Reading mutations in a minibinder against an SRPBCC domain protein

The target is an SRPBCC domain-containing protein from Hyphomicrobiales, or possibly one domain of it: MTDPATDRHDARQRALTITRVFEAPRALVYKMWTEPHHMKRWWGPRGYTTLSAQVDMRLGGFWRVHSRKYDGTEVAEQGVFRQIVEAERLVFTHAWEEGDGNLGHETLVTLTFTGDGDKTVMTFHQADFLTVESRDGHLQGWGESFDMLKEYLGNA

The starting binder has 68 residues: MSTRELRRRDDDGVTFIVVVPEDATDETVKIAIIAAALAHFPGDPEELRAFAERNGFTEEDVEEVRRR

A model of the two together, with the target as the first chain:
């Protein structure tokens, strides 16, 4: 029998939260997540080249990013949108494609965009990781991707 | 272009990361920490309140960020 405090602790151990401040208006930061031609330019982590990005911006809409690593290995990740609030919030599922044609473990991403004058506070929350190790690997990968997003916004 | 990393902990010692520009104002830092806490404590108003109190943020500070 588990108690609510232990359940909350376990859930937070299987989740990550990254908050970044970008020197760009929130409508623009939102576009970086919702327009494939932008996603292809910043999506990381470092050492990956984005081959294609697809985004169907509606509830239940499909999204997919297909990438190639330095070593030529190709990977893809995909999901569906669960909530869309223009320039404020995106909720979507996330899973890696596996080599057998199946999807890996599904997690849930919640993005929020908070305005601060001409800047944006972006909070990225991803929950339901199977293991702390997977969470930590994703934390590092997203951290690198958001550095690339900052670089892209600075050059736009 | 420099950033700095801030770490905050919940009551269980689990940390979350906030990255701000090196020259961020105190107000920007406050907004960023509160936004992170809102995402970290979904559906847990008691833990959010305790976190806010521990970090010197009022309920008004939190509500202002939530409404943004």
């Amino acid at each position: 029998m588990t108690d609510p405090a232990t359940d909350r602790h376990d859930a937070r151990q299987r989740a990550l939260t990254i908050t970044r401040v970008f020197e760009a208006p929130r409508a623009l930061v939102y576009k970086m997540w919702t327009e494939p031609h932008h996603m292809k330019r910043w999506w990381g982590p470092r050492g990956y080249t984005t081959l294609s990005a697809q985004v169907d911006m509606r509830l239940g809409g499909f999204w997919r990013v297909h990438s190639r690593k330095y070593d030529g290995t190709e990977v893809a990740e995909q999901g569906v949108f669960r909530q869309i609030v223009e320039a404020e919030r995106l909720v979507f599922t996330h899973a890696w494609e596996e080599g057998d044609g199946n999807l890996g473990h599904e997690t849930l991403v919640t993005l929020t965009f908070t305005g601060d004058g001409d800047k944006t506070v972006m909070t990225f929350h991803q929950a339901d990781f199977l293991t702390v190790e997977s969470r930590d690997g994703h934390l590092q990968g997203w951290g690198e991707s958001f550095d690339m997003l900052k670089e892209y916004l600075g050059n736009a | 272009m420099s950033t700095r990393e801030l770490r905050r902990r919940d009551d269980d010692g689990v940390t979350f990361i906030v990255v701000v520009p090196e020259d961020a104002t105190d107000e920007t830092v406050k907004i960023a920490i509160i936004a992170a806490a809102l995402a970290h404590f979904p559906g847990d108003p008691e833990e959010l309140r305790a976190f806010a109190e521990r970090n010197g943020f009022t309920e008004e500070d939190v509500e202002e960020v939530r409404r943004r």

The site centres on the edge of a target sheet. The binder's second strand pairs with target Thr19 and Val21, while its first helix lies across those residues and target Asp116, Val121 and Thr123. To one side, acidic binder residues meet Arg8 and Arg12 on a target helix. Every structure here is a prediction, and every statement about binding is drawn from those predictions, not from experiment.

Each trial mutates the running best, which is initially the starting binder.

Problem 1. Binder Thr3 sits in the first strand. What does T3Y do?

Solution. T3Y leaves predicted binding about the same. Tyrosine keeps the contact with target Lys150 and adds a hydrogen bond to the backbone of target Val21, but an extra bond need not bring a gain. Thr3 stays.

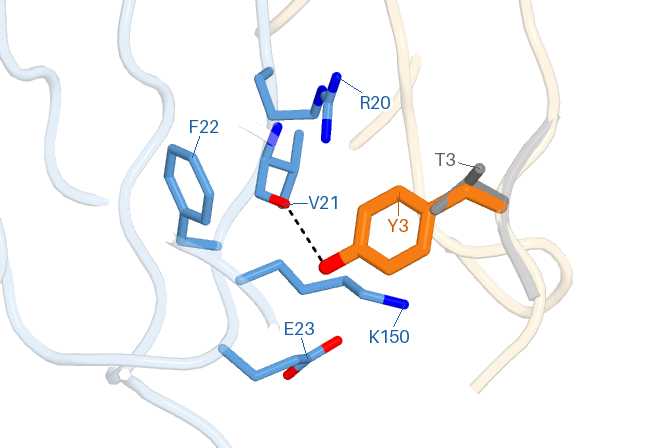
T3Y is shown near target Val21 and Lys150, with the old side chain gray, the new one orange and target residues blue. Here and below, any dashes link polar atoms that lie close in one sampled model; only those that persist from model to model count as bonds in the text.

Problem 2. How does A36E fare in the binder's first helix?

Solution. A36E is predicted to impair binding and is dropped. Alanine rests against target Thr19, whereas glutamate hydrogen-bonds to it and also reaches target Thr17. Partly burying a charge may cost more than those bonds repay, and binder Asp44 loses its salt bridge to target Arg12.

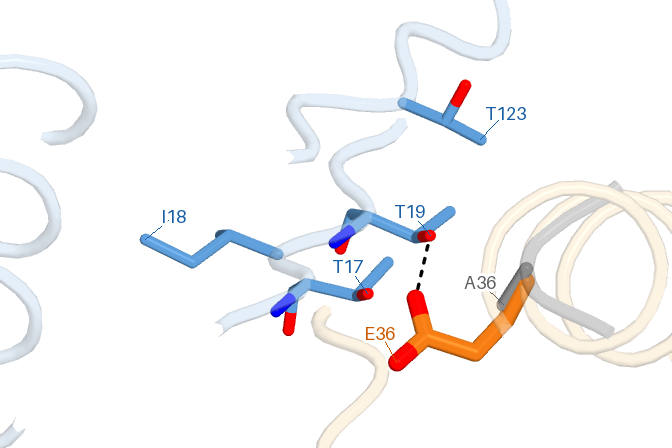
A36E is shown with target Thr17, Thr19 and Thr123.

Problem 3. What follows from R68K at the binder's C-terminus?

Solution. Predicted binding hardly moves, so Arg68 remains. Lysine still touches target Thr114 but gives up the hydrogen bond to the backbone of target Gly115, which suggests that bond is dispensable.

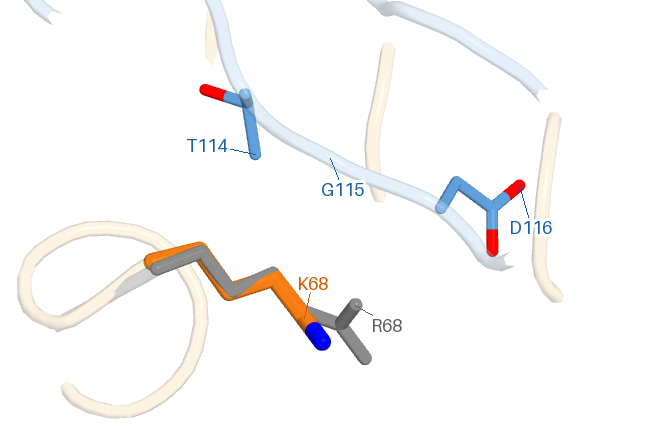
R68K is shown with target Thr114, Gly115 and Asp116.

Problem 4. A39S+D44Y alters the binder's first helix and the loop after it. What happens?

Solution. The pair makes no clear difference to predicted binding and is set aside. Serine touches target Thr123 as alanine does. Tyrosine trades salt bridges with target Arg8 and Arg12 for packing against Arg8.

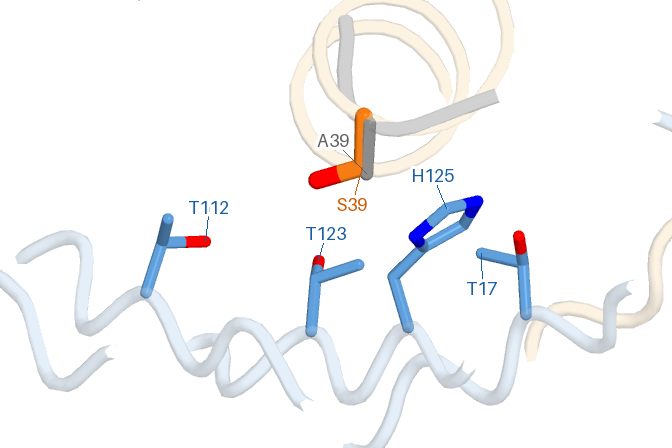
A39S is shown with target Thr17, Thr123 and His125.

Problem 5. Binder Ala32 lies in the first helix. What is the effect of A32R?

Solution. Predicted binding is far weaker, and alanine stays. Ala32 only grazes target Thr19, Val21 and Val121, yet with arginine the binder cannot be placed reliably. A long, charged side chain probably has no room against this sheet.

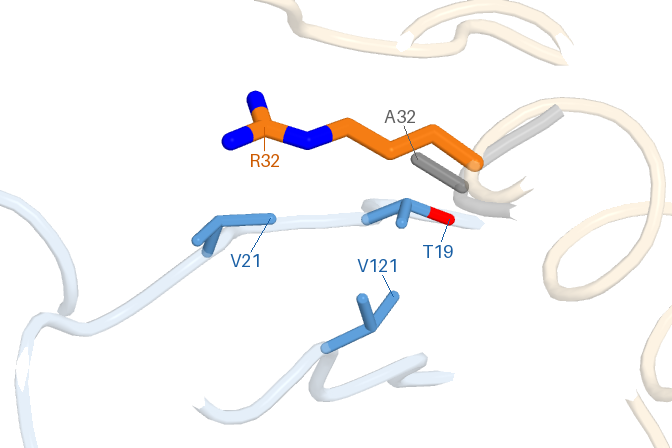
A32R is shown with target Thr19, Val21 and Val121.

Problem 6. What about T28R, one turn earlier in that helix?

Solution. T28R is predicted to impair binding greatly and is discarded. Threonine sits against target Val21 and hydrogen-bonds to target Asp116, while the mutant yields no trustworthy complex. Arginine could pair with an aspartate in principle, so its size is the likelier problem.

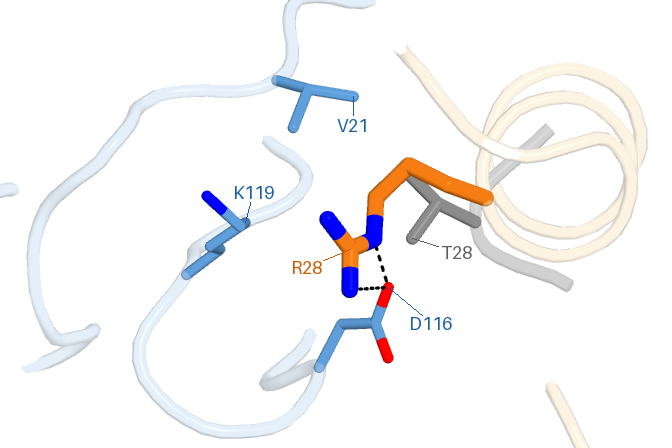
T28R is shown with target Val21, Asp116 and Lys119.

Problem 7. How does the binder respond to an aromatic ring in its first helix, with A32Y?

Solution. A32Y makes predicted binding far weaker and is not kept. Alanine's light touch on the target sheet gives way to an uncertain binding arrangement. Tyrosine is uncharged, so bulk is the simplest explanation for both mutations at this position.

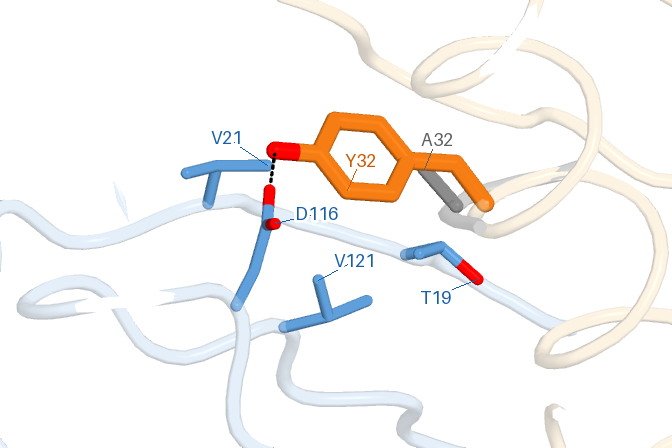
A32Y is shown with target Thr19, Val21, Asp116 and Val121.

Problem 8. What does A36S do in the same helix?

Solution. A36S is predicted to improve binding and joins the running best. Serine hydrogen-bonds to target Thr19, which alanine only touches. Binder Phe16 now meets target Thr17, and binder Ile17 gains backbone pairing with that threonine and contact with target Leu139, although some contacts with target Arg12 disappear. A small, neutral hydroxyl seems to suit this threonine-rich patch better than glutamate does.

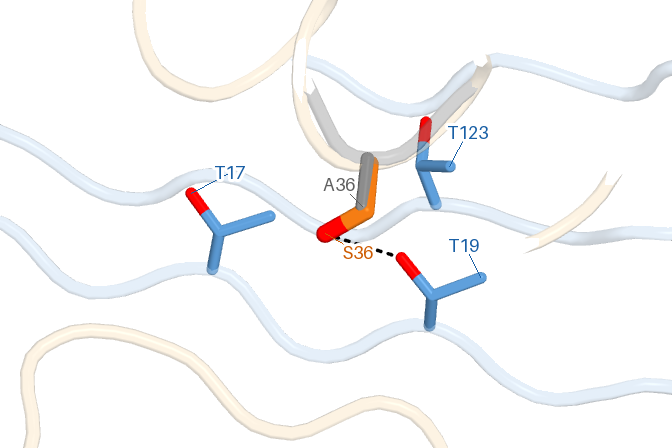
A36S is shown with target Thr17, Thr19 and Thr123.

Problem 9. Binder Pro45 begins the second helix. What comes of P45D?

Solution. Predicted binding is stronger, and P45D is carried forward. Neither residue contacts the target consistently, and small shifts elsewhere do not explain the gain. Added negative charge may complement the site's arginines.

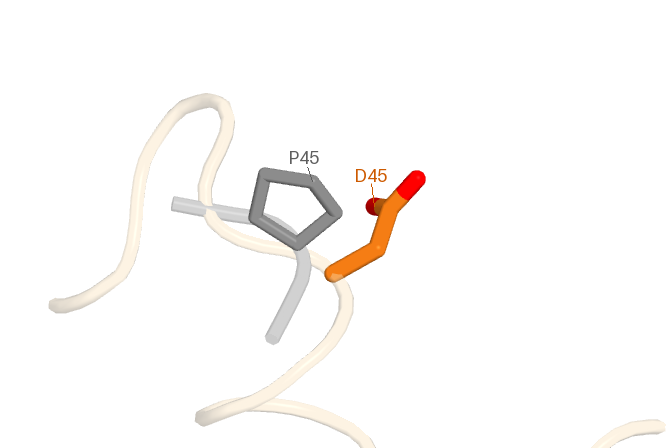
P45D is shown with no target residue close enough to draw.

Problem 10. V19I+P42E changes the binder's second strand and the loop between its first two helices. What is the result?

Solution. The pair is predicted to improve binding and enters the running best. Like valine, binder Ile19 pairs with the backbone of target Thr19 and Val21 and leans on target Arg20. Binder Glu42 forms a salt bridge with target Arg89, where proline has no lasting contact. This trial alone cannot divide the credit.

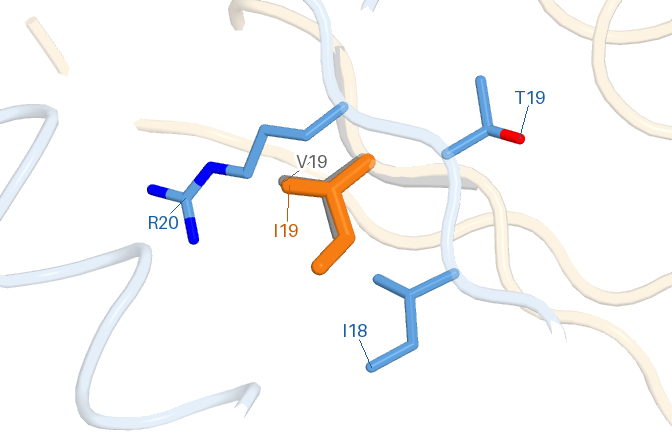
V19I is shown with target Ile18, Thr19 and Arg20.

Problem 11. How does F16M fare in the binder's second strand?

Solution. With F16M, predicted binding is stronger, so the running best takes it on. Both side chains lie against target Thr17. Elsewhere, the backbone of binder Asp12 gains a hydrogen bond to target Gln13, and binder Pro21 reaches target Glu23. Flexible methionine may let the strand settle more comfortably.

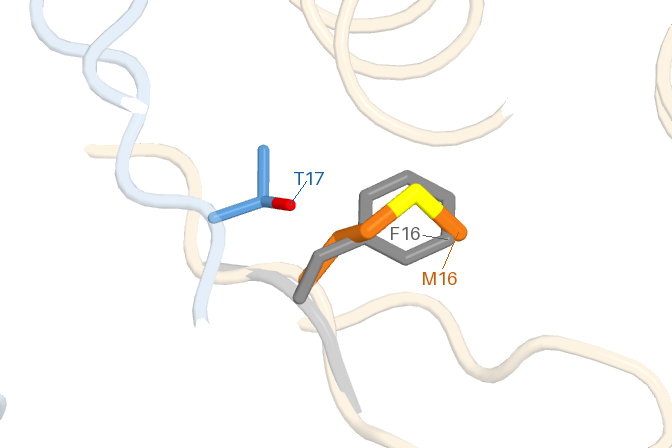
F16M is shown with target Thr17.

Problem 12. What happens when I19V restores the binder's original valine?

Solution. Predicted binding is essentially unchanged, and Ile19 stays. The strand pairing and the contact with target Arg20 persist. This points to P42E as the likely source of the gain in trial 10.

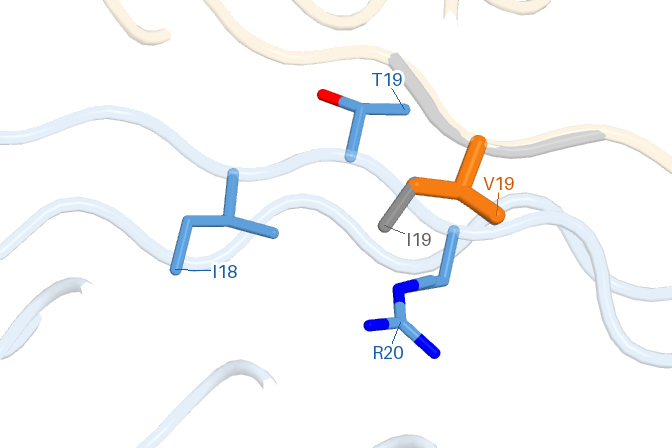
I19V is shown with target Ile18, Thr19 and Arg20.

Problem 13. E46D shortens a side chain in the binder's second helix. What follows?

Solution. E46D has little effect on predicted binding and is not adopted. The charge is preserved, and neither residue holds a contact with the target.

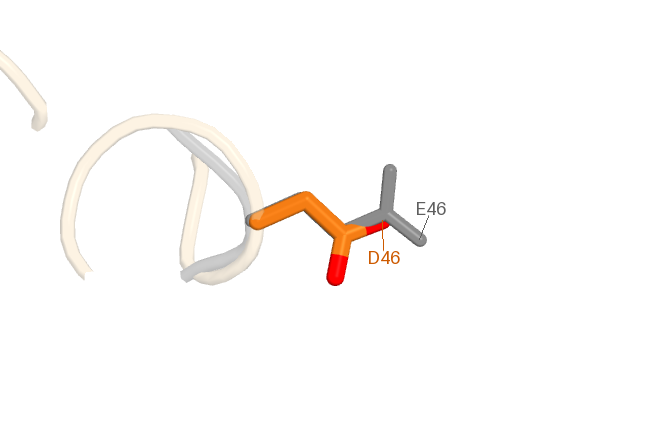
E46D is shown without target residues, as none is near enough.

Problem 14. What does M1G do at the binder's N-terminus?

Solution. Predicted binding is weaker, so Met1 remains. The backbone hydrogen bond to target Lys150 survives, but binder Thr3 loses its hold on that lysine and binder Val14 leaves target Arg12, while other backbone bonds rearrange. Glycine may loosen this end of the binder.

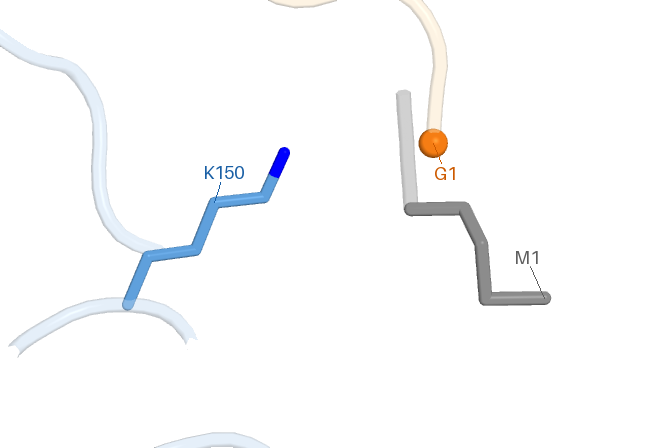
M1G is shown with target Lys150.

Problem 15. E27T+F41L changes both ends of the binder's first helix. How does it fare?

Solution. The pair is predicted to impair binding severely and is dropped. Position 27 has no stable target contact either way, and leucine loses phenylalanine's faint touch on target Arg12. Despite gains along the sheet, binder Asp12 parts from target His9, and binder Thr3 from target Lys150.

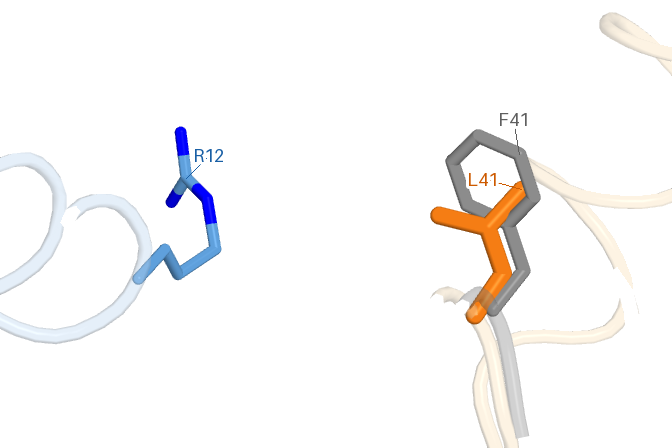
F41L, from E27T+F41L, is shown with target Arg12.

Problem 16. What does F41L do alone?

Solution. Predicted binding is again far weaker, so F41L suffices for the damage, and Phe41 stays. Here leucine does rest against target Arg12, yet the same contacts with target His9 and Lys150 vanish. The ring may matter more for the binder's own shape than for direct contact.

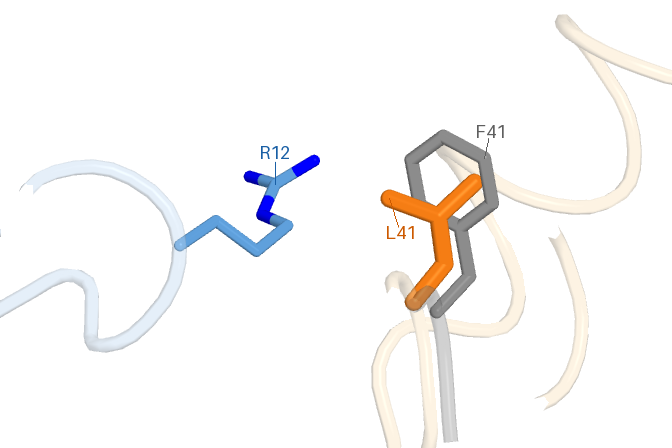
F41L is shown with target Arg12.

Problem 17. T15E+F41L combines that leucine with a mutation in the binder's second strand. What is the outcome?

Solution. Predicted binding is about level with the running best, which stays as it is. Binder Glu15 lacks threonine's slight contact with target Thr17, binder Met16 also leaves that residue, and Leu41 only brushes target Arg12. The contacts with target His9 and Lys150 survive, however. Comparison with trial 16 indicates that T15E offsets F41L, so any need for the ring depends on context. The contacts do not reveal how.

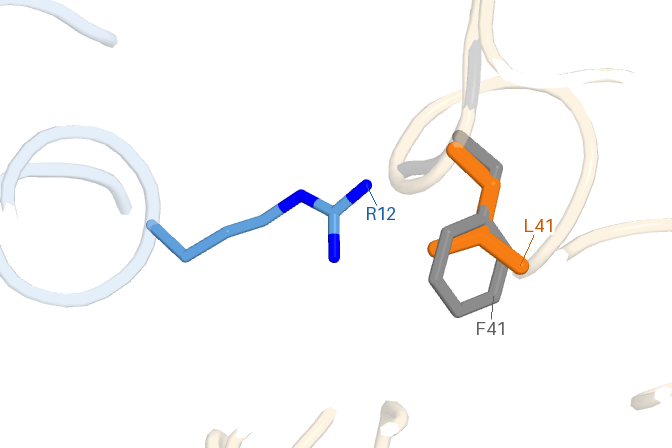
F41L, from T15E+F41L, is shown with target Arg12.

The best design overall carries F16M+V19I+A36S+P42E+P45D. Its interface is modelled with confidence, and its predicted binding is far stronger than that of the starting binder.

Its sequence is: MSTRELRRRDDDGVTMIVIVPEDATDETVKIAIIASALAHFEGDDEELRAFAERNGFTEEDVEEVRRR

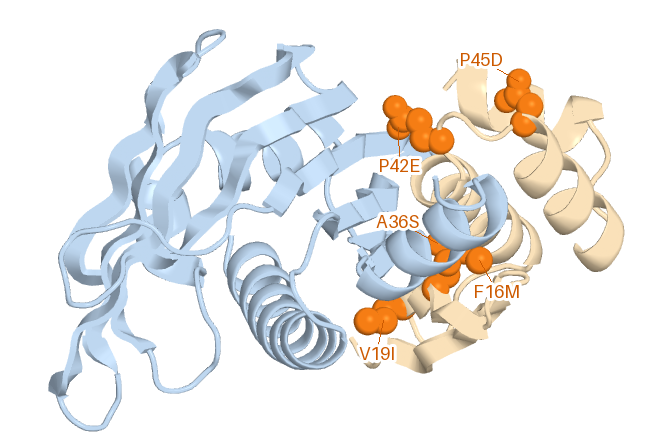
The final complex is shown with the target pale blue, the binder pale orange and the side chains that differ from the start as orange spheres.

For this target, the predictions favor a binder strand whose positions 17 and 19 pair with the backbone of target Thr17, Thr19 and Val21. Valine and isoleucine serve about equally at binder position 19, and methionine is preferred to phenylalanine at 16. The binder helix over the sheet does best with small side chains: threonine at 28, alanine at 32, and serine at 36 to hydrogen-bond with target Thr19.

Around that core, the predictions favor acidic binder residues, with Glu42 facing target Arg89, Glu47 facing target Arg8 and Arg12, and Asp45 helping without steady contact. They argue against bulk at binder positions 28 and 32, glutamate at 36, glycine at 1, and leucine at 41 unless Glu15 accompanies it.